Reading a nanobody interface with an HNH endonuclease

The target is an HNH endonuclease, or possibly one domain of it: MSWLPLSGADGFFISDQGKFKSPTGRILSEFTINGSTRAVKVRKKTVQVHLAVLTTFVGPRPPGGVPWWSNGDPTDNRLVNLKWHVPNSDEAEVLVRVNRCRNGHVYSRENTKHWGTGHRICLDCEKGHPPVTQLPEVL

The starting binder is a nanobody of 116 residues: QLQLVESGGGLVQAGGSMRLSCAASGSIINAAMGWHRQAPGKQRELVAAIGIRGTVYDDSVKGRFTISRDNTKNTVYLQMNSLKVEDTAVYYCAREDIFTPNYDYWGQGTQVTVSS

The predicted pose of the binder on its target:
């Protein structure tokens, strides 16, 4: 189990197993938000476990990148199960065809903000909701 | 509360160079920092980011732009070379916010205008 300083939170540490350690050495308790996202509290603020693991151990989110769980389980936030995935052009075209944003969220009436002619903004993305873990197959 | 102040923007001719600076009011040593840009009528997009580990760049700026940081000065830089008219935008410095709700830490932005 490897520990690194938690990105953006001085005095805290995160492991490659997705565990969080306070400045006093206490292991932080996880909880679920938004149906499937694992989170911890850091100084009274919510931290999404998968984002903290990726940002700390792998690096910043690449342009167009989404979190990706190799086994498809969004509660399994071990480093070995996580990567940044940049959808290729075929995957991006499938997402458009199935009425989904680049992070796989559905453009429902409740999840869509319209901007200009023909532009749609995914509210789940603006709120930091986790990506859909399995992208639709390219037909 | 972390505050970010961008500077170094202005008017530059195509093919020219410019360096943007982002001064932070506090330590950024363990933070992921990024530059974003927003052209008129377009969505804000990530240009480059630098973390504890590694850097990432948008494909449109690779080989031309370089992100760097000086943790002792709490400053992030964006060196922009071989500028194109398409690079015209307001450039924003940001810290990647891993907290929820997403409290984005953005500066005020600095205008970069590339003339042909």
């Amino acid at each position: 189990m490897s520990w690194l300083p938690l990105s953006g939170a001085d005095g805290f540490f995160i492991s490659d197993q997705g565990k969080f350690k306070s400045p006093t050495g206490r292991i932080l308790s996880e909880f679920t938000i938004n149906g499937s996202t694992r989170a911890v509290k850091v100084r009274k603020k919510t931290v999404q476990v998968h984002l903290a693991v990726l940002t700390t151990f792998v690096g910043p989110r690449p342009p167009g990148g989404v979190p990706w769980w190799s086994n498809g389980d969004p509660t399994d936030n071990r480093l070995v199960n996580l990567k940044w995935h940049v959808p290729n052009s075929d995957e991006a075209e499938v997402l458009v065809r199935v009425n989904r944003c680049r992070n796989g969220h559905v453009y429902s009436r409740e999840n869509t903000k319209h901007w200009g002619t023909g532009h749609r903004i995914c509210l789940d993305c603006e709120k930091g909701h986790p990506p859909v873990t399995q992208l639709p197959e390219v037909l | 509360q972390l505050q970010l102040v961008e500077s170094g923007g202005g008017l530059v001719q195509a093919g020219g160079s410019m360096r943007l600076s982002c001064a932070a009011s506090g330590s950024i040593i363990n933070a992921a920092m990024g530059w974003h840009r927003q052209a008129p009528g377009k969505q804000r997009e990530l240009v480059a980011a630098i973390g504890i580990r590694g850097t990432v760049y948008d494909d449109s700026v690779k080989g031309r732009f370089t992100i760097s940081r000086d943790n002792t000065k709490n400053t992030v830089y964006l060196q922009m070379n071989s500028l194109k008219v398409e690079d015209t935008a307001v450039y924003y410095c940001a810290r990647e916010d891993i907290f929820t709700p997403n409290y984005d830490y953005w500066g005020q932005g600095t205008q970069v205008t590339v003339s042909s």

Residues are numbered sequentially along each chain, not by an antibody scheme. All structures and outcomes here are computed rather than measured, with each effect resting on a score for the predicted interface.

The site spans the target's strands and loops around a helical stretch. The binder's CDR1 and CDR2 meet the segment from Pro5 to Gly8, while CDR2 and the framework rest on a loop bearing Pro60, Pro62 and Pro63. In CDR3, binder Phe99 lies against the target's strand residues Val42, Lys45, Thr46 and Val47. Each mutant is compared with the baseline, the best design so far.

The first mutation is p.Ala32Thr in CDR1, where alanine only grazes target Ser7 and Thr55. The predicted effect is positive, and this mutant becomes the baseline. Threonine rests against target Pro60, suggesting that its extra bulk reaches surface that alanine cannot. The pose also shifts, costing binder Asn30 its hydrogen bond to Gly8 and binder Ile52 its contact with Ser7.

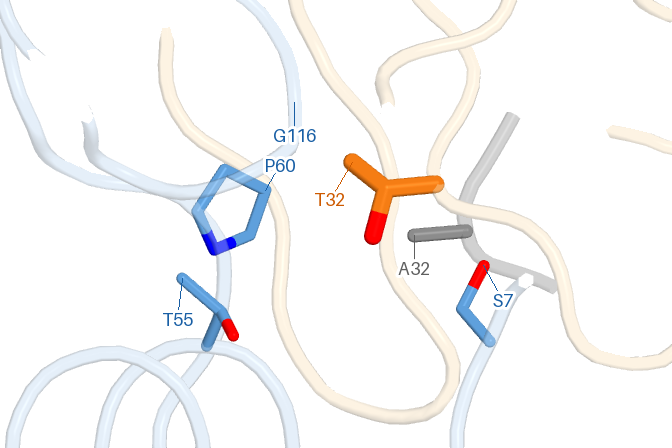
The p.Ala32Thr site, with the old side chain gray, the new one orange, and target residues including Ser7, Thr55 and Pro60 blue. Throughout, dashed lines are the polar contacts of just the one model drawn; the text follows the consensus of the predictions, so the two can differ.

In CDR3, p.Asp97Trp replaces an aspartate whose backbone hydrogen bonds to that of target Thr117. The score is essentially unchanged, so aspartate stays. Tryptophan meets target Gly8 in a shifted pose, perhaps trading one interaction for another of similar worth.

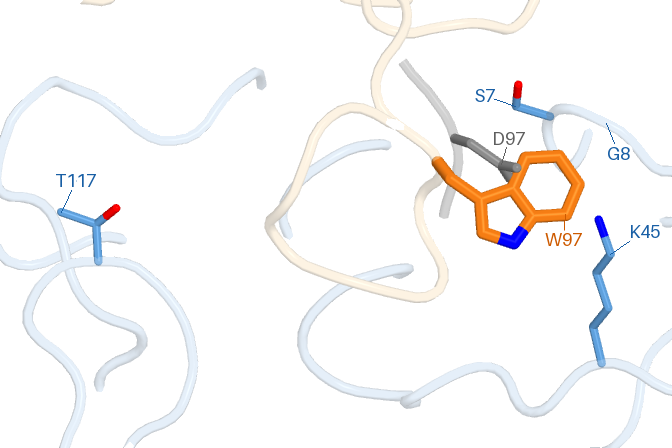
The p.Asp97Trp site with target Ser7, Gly8, Lys45 and Thr117.

The CDR2 mutation p.Gly51Asp alters a glycine that just brushes target Pro60. This mutant is far inferior by the score and is set aside. It cannot be placed reliably on the target, so its contacts are unknown. There may be no room for a charged side chain here, or the loop may need glycine's backbone freedom.

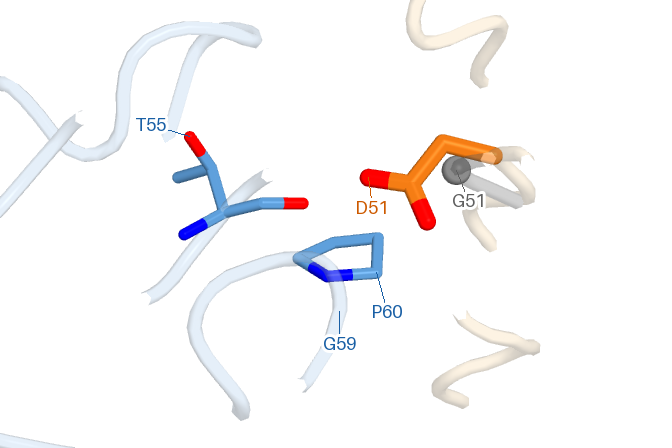
The p.Gly51Asp mutant laid onto the baseline pose, with target Thr55, Gly59 and Pro60.

With p.Asp104Gln, a negative charge leaves a CDR3 position that has no consistent target contact. The predicted effect is neutral, and the baseline stands. Glutamine finds no partner either. The pose shifts, restoring the contacts of binder Asn30 with Gly8 and binder Ile52 with Ser7 and bringing framework Gln43 against target His119, so added contacts need not mean a better design.

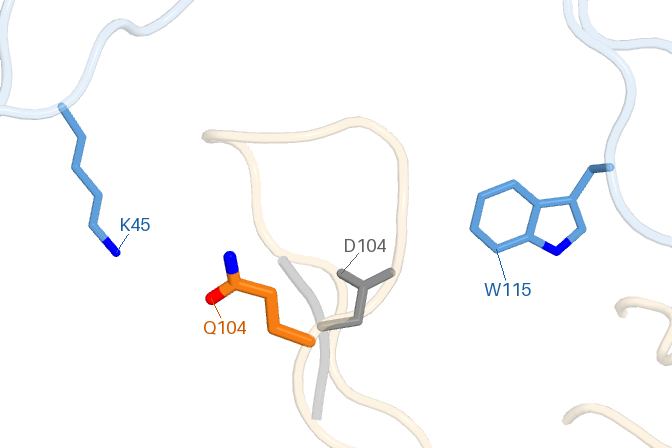
The p.Asp104Gln site with target Lys45 and Trp115.

Next, p.Pro101Asp replaces a CDR3 proline that makes no lasting contact with the target. The mutant is superior by the score and is carried forward. Aspartate lies against target Leu51 and forms a salt bridge with Arg61, while a shift in pose brings binder Ile52 to target Pro5. The charge pairing is the likely benefit, although releasing proline's backbone constraint may contribute.

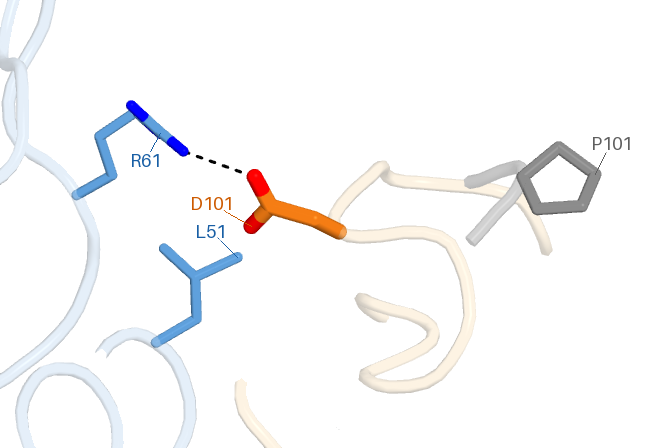
The p.Pro101Asp site with target Leu51 and Arg61, the old binder laid onto the new pose.

In CDR1, p.Asn30Phe changes a residue that in this baseline touches target Pro5 and hydrogen bonds through its backbone to Ser7 and, once more, Gly8. The score hardly moves, and asparagine remains. Phenylalanine keeps the Pro5 contact, but the hydrogen bonds disappear and binder Ile52 draws away from Pro5. Contact between the aromatic and proline rings may offset those losses.

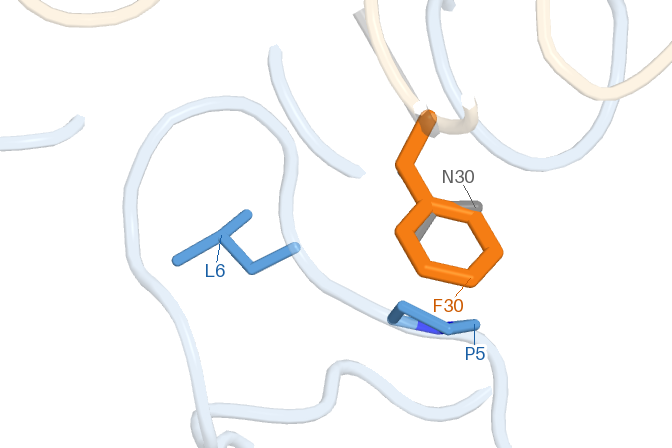
The p.Asn30Phe site with target Pro5 and Leu6.

The mutation p.Glu96Tyr falls in CDR3, where glutamate only skims Thr55 on the target's helix. The predicted effect is strongly positive, making this the new baseline. Tyrosine settles against Thr55, and binder Ile98 gains contact with target Leu51, though binder Ile52 loosens from Pro5. A broad, uncharged ring probably covers this fairly nonpolar surface better than a carboxylate, which is costly to remove from water.

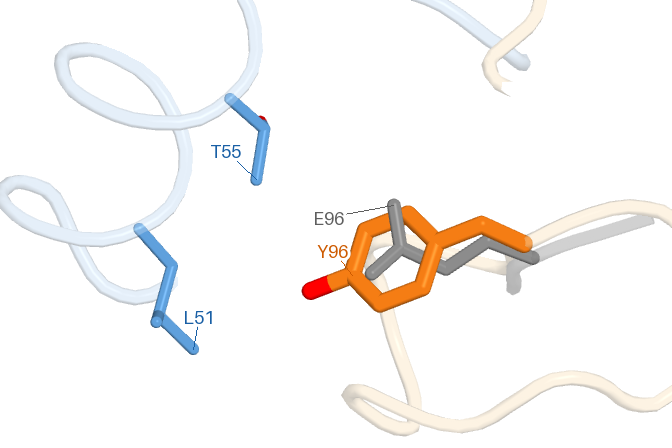
The p.Glu96Tyr site with target Leu51 and Thr55.

At the same position, p.Tyr96Ala exchanges the ring lying on target Thr55 for a methyl group. By the score the mutant is far inferior, so tyrosine is retained. Alanine has no stable target contact, and binder Ile98 loses Leu51. With both glutamate and alanine faring poorly, tyrosine's advantage seems to come from the surface it supplies, beyond simply removing a charge.

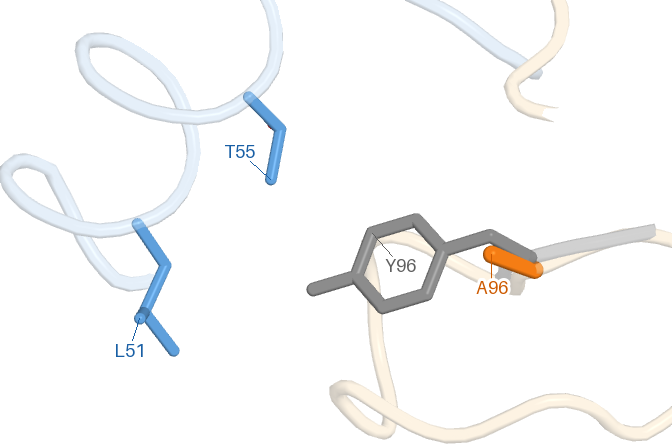
The p.Tyr96Ala site with target Leu51 and Thr55.

Further along CDR3, p.Asn102Tyr replaces an asparagine with no regular partner on the target. The predicted effect is negligible, and the mutation is dropped. This tyrosine also fails to engage, suggesting that a ring helps only where it has a surface to meet.

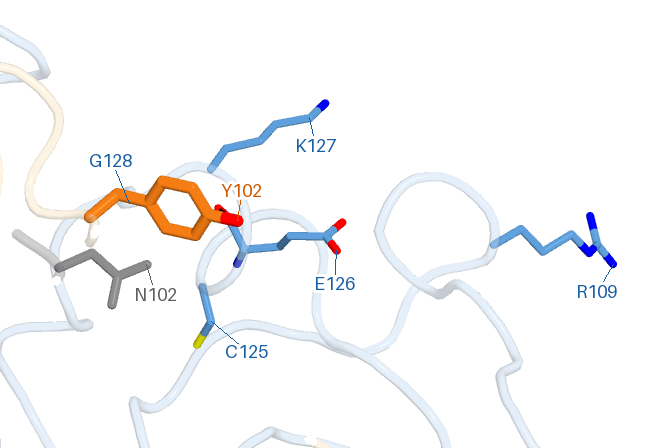
The p.Asn102Tyr site with target Arg109 and Cys125 through Gly128.

The mutation p.Asp104Glu lengthens an acidic side chain that has no persistent target contact. The mutant ties with the baseline, which stays. Glutamate, like glutamine, remains unengaged, so neither length nor charge appears to matter much here.

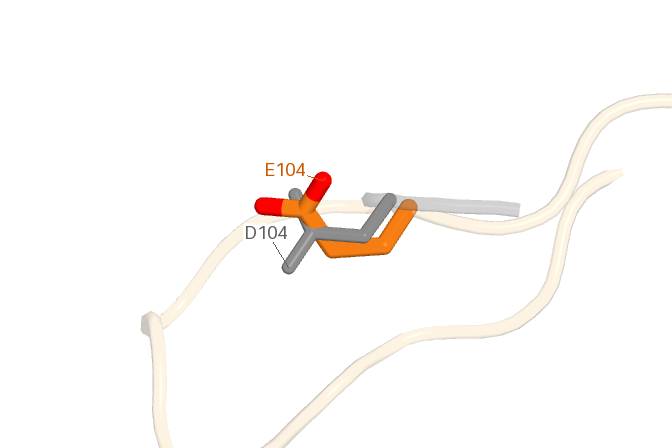
The p.Asp104Glu site, with no target residue near enough to draw.

In CDR2, p.Ile52Pro replaces an isoleucine now in only glancing contact with target Leu4, Pro5 and Thr56. The score is about the same, and isoleucine stays. Proline makes no steady contact, while binder Ile98 picks up target Val47. The isoleucine's light touch probably contributes little.

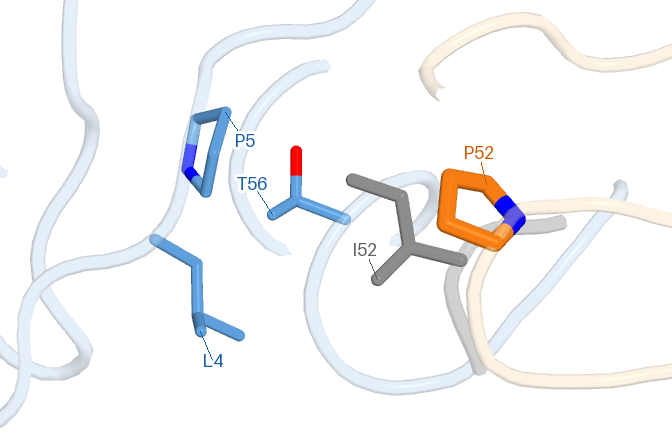
The p.Ile52Pro site with target Leu4, Pro5 and Thr56.

Back in CDR1, p.Asn30Trp enlarges the residue that lies on target Pro5 and hydrogen bonds to Ser7. The predicted effect is neutral, leaving the baseline in place. Tryptophan preserves both interactions, plausibly because the hydrogen bond uses the binder's backbone and Pro5 accepts varied neighbors.

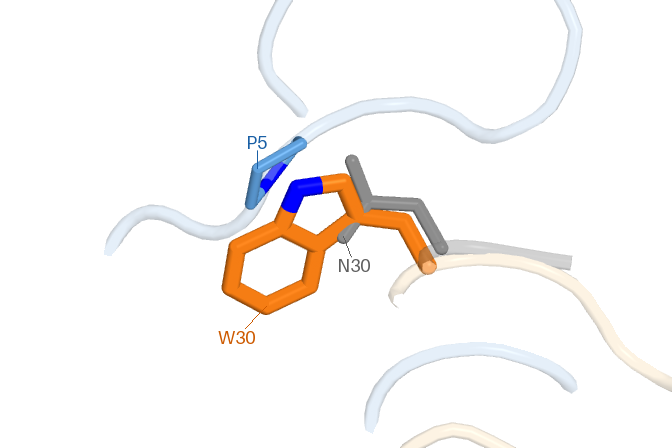
The p.Asn30Trp site with target Pro5.

Beside it, p.Ala31His changes an alanine that lightly touches target Ser7. The mutant is neither superior nor inferior and is not kept. Histidine meets target Gly8, binder Asn30 regains its backbone hydrogen bond there, and binder Ile52 reaches Ser7. These added contacts do not explain the flat result.

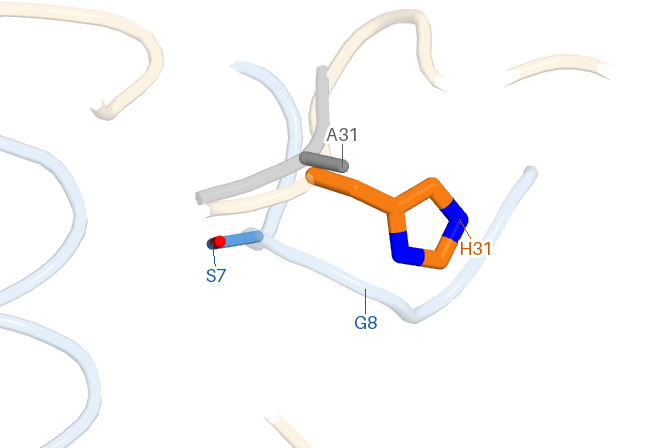
The p.Ala31His site with target Ser7 and Gly8.

The CDR2 mutation p.Val56Thr puts a hydroxyl in place of a methyl on a side chain resting against target Pro60 and Pro62. No clear effect is predicted, so valine remains. Threonine touches the same prolines, suggesting that their shared branched shape is enough.

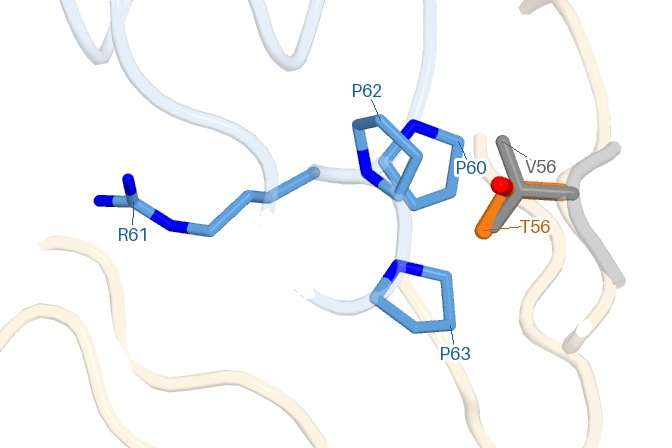
The p.Val56Thr site with target Pro60, Arg61, Pro62 and Pro63.

With p.Asn102Asp, a negative charge enters a CDR3 position lacking steady target contact. The score stays level, and the baseline is unchanged. Unlike binder Asp101 next door, this aspartate finds no partner, so an acidic group seems useful only when placed to pair.

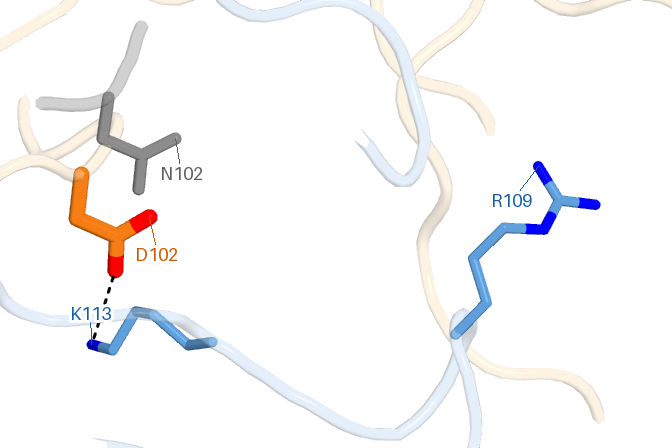
The p.Asn102Asp site with target Arg109 and Lys113.

In CDR1, p.Thr32Met replaces the threonine lying against target Pro60. The predicted effect is neutral, and threonine is retained. Methionine touches Thr55 as well as Pro60. Reaching Pro60, which alanine does not do, may be what matters, with little to gain from further length.

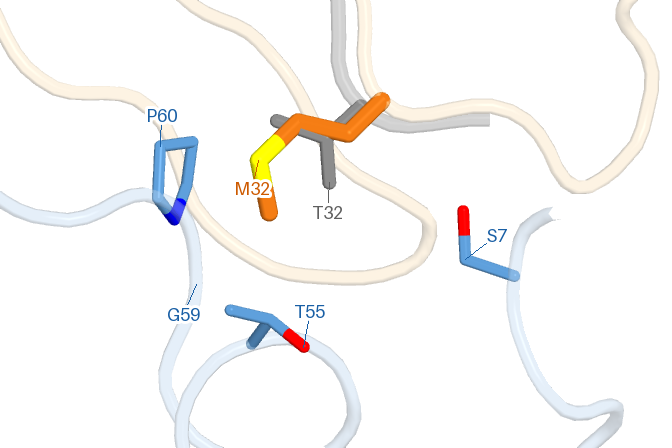
The p.Thr32Met site with target Ser7, Thr55, Gly59 and Pro60.

The mutation p.Ile52Tyr puts a ring where isoleucine brushes target Leu4, Pro5 and Thr56. The mutant is comparable by the score and is not adopted. Tyrosine makes fuller contact with Leu4 and Pro5, but covering this patch apparently adds little.

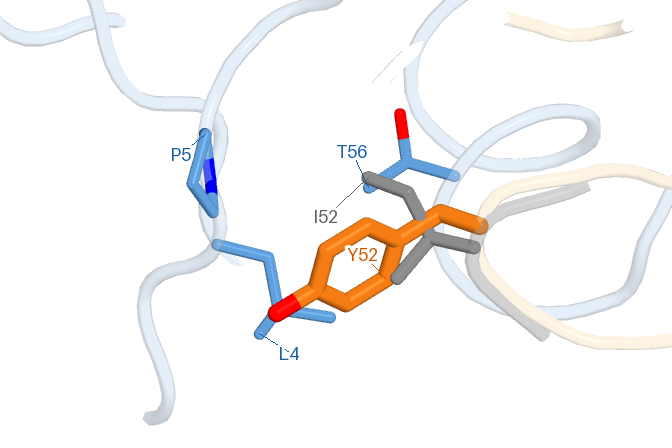
The p.Ile52Tyr site with target Leu4, Pro5 and Thr56.

The mutation p.Ile52Val shortens that same isoleucine at the fringe of target Leu4, Pro5 and Thr56. The predicted effect is negligible, and the baseline holds. Valine has no lasting contact. Since proline, tyrosine and valine all match isoleucine, this position appears permissive.

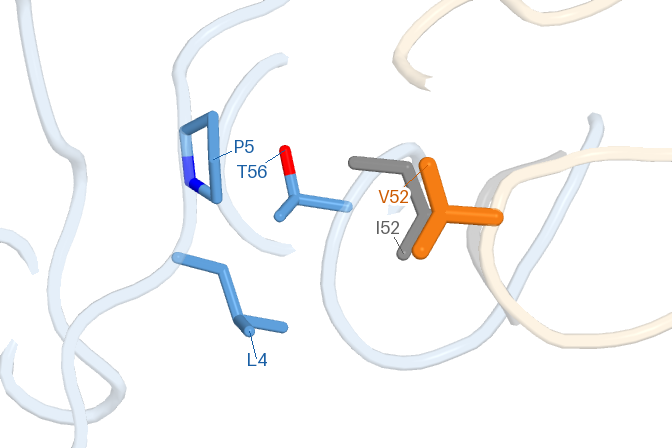
The p.Ile52Val site with target Leu4, Pro5 and Thr56.

The best design overall carries p.Ala32Thr, p.Glu96Tyr and p.Pro101Asp. It is far superior to the start by the score, and its interface is predicted with confidence.

Its sequence is: QLQLVESGGGLVQAGGSMRLSCAASGSIINATMGWHRQAPGKQRELVAAIGIRGTVYDDSVKGRFTISRDNTKNTVYLQMNSLKVEDTAVYYCARYDIFTDNYDYWGQGTQVTVSS

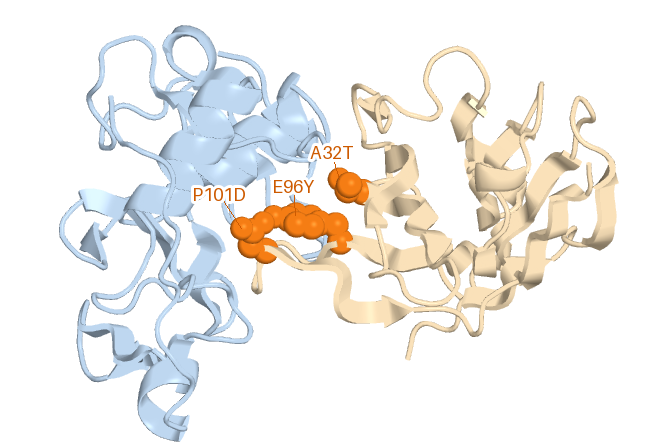
The whole final complex, with the target pale blue, the binder pale orange, and side chains that differ from the start as orange spheres.

Against this target, the predictions favor a large side chain such as tyrosine at binder position 96 to cover target Thr55, an aspartate at 101 to pair with target Arg61, and a side chain at 32 that reaches target Pro60, as threonine and methionine do. A small branched residue at 56 suits the target's proline-rich loop. Binder Ile98 on Leu51, binder Phe99 on Val42, Lys45 and Val47, and binder Arg53 on Leu4 and Phe57 also support the modelled interface, although no mutant tests them.

The predictions argue against aspartate in place of binder Gly51, and against alanine or glutamate at 96. They are indifferent to the changes tried at 30, 31, 52, 97, 102 and 104, and reward bulk or charge chiefly where it complements the target's helix and the adjoining Pro60 and Arg61.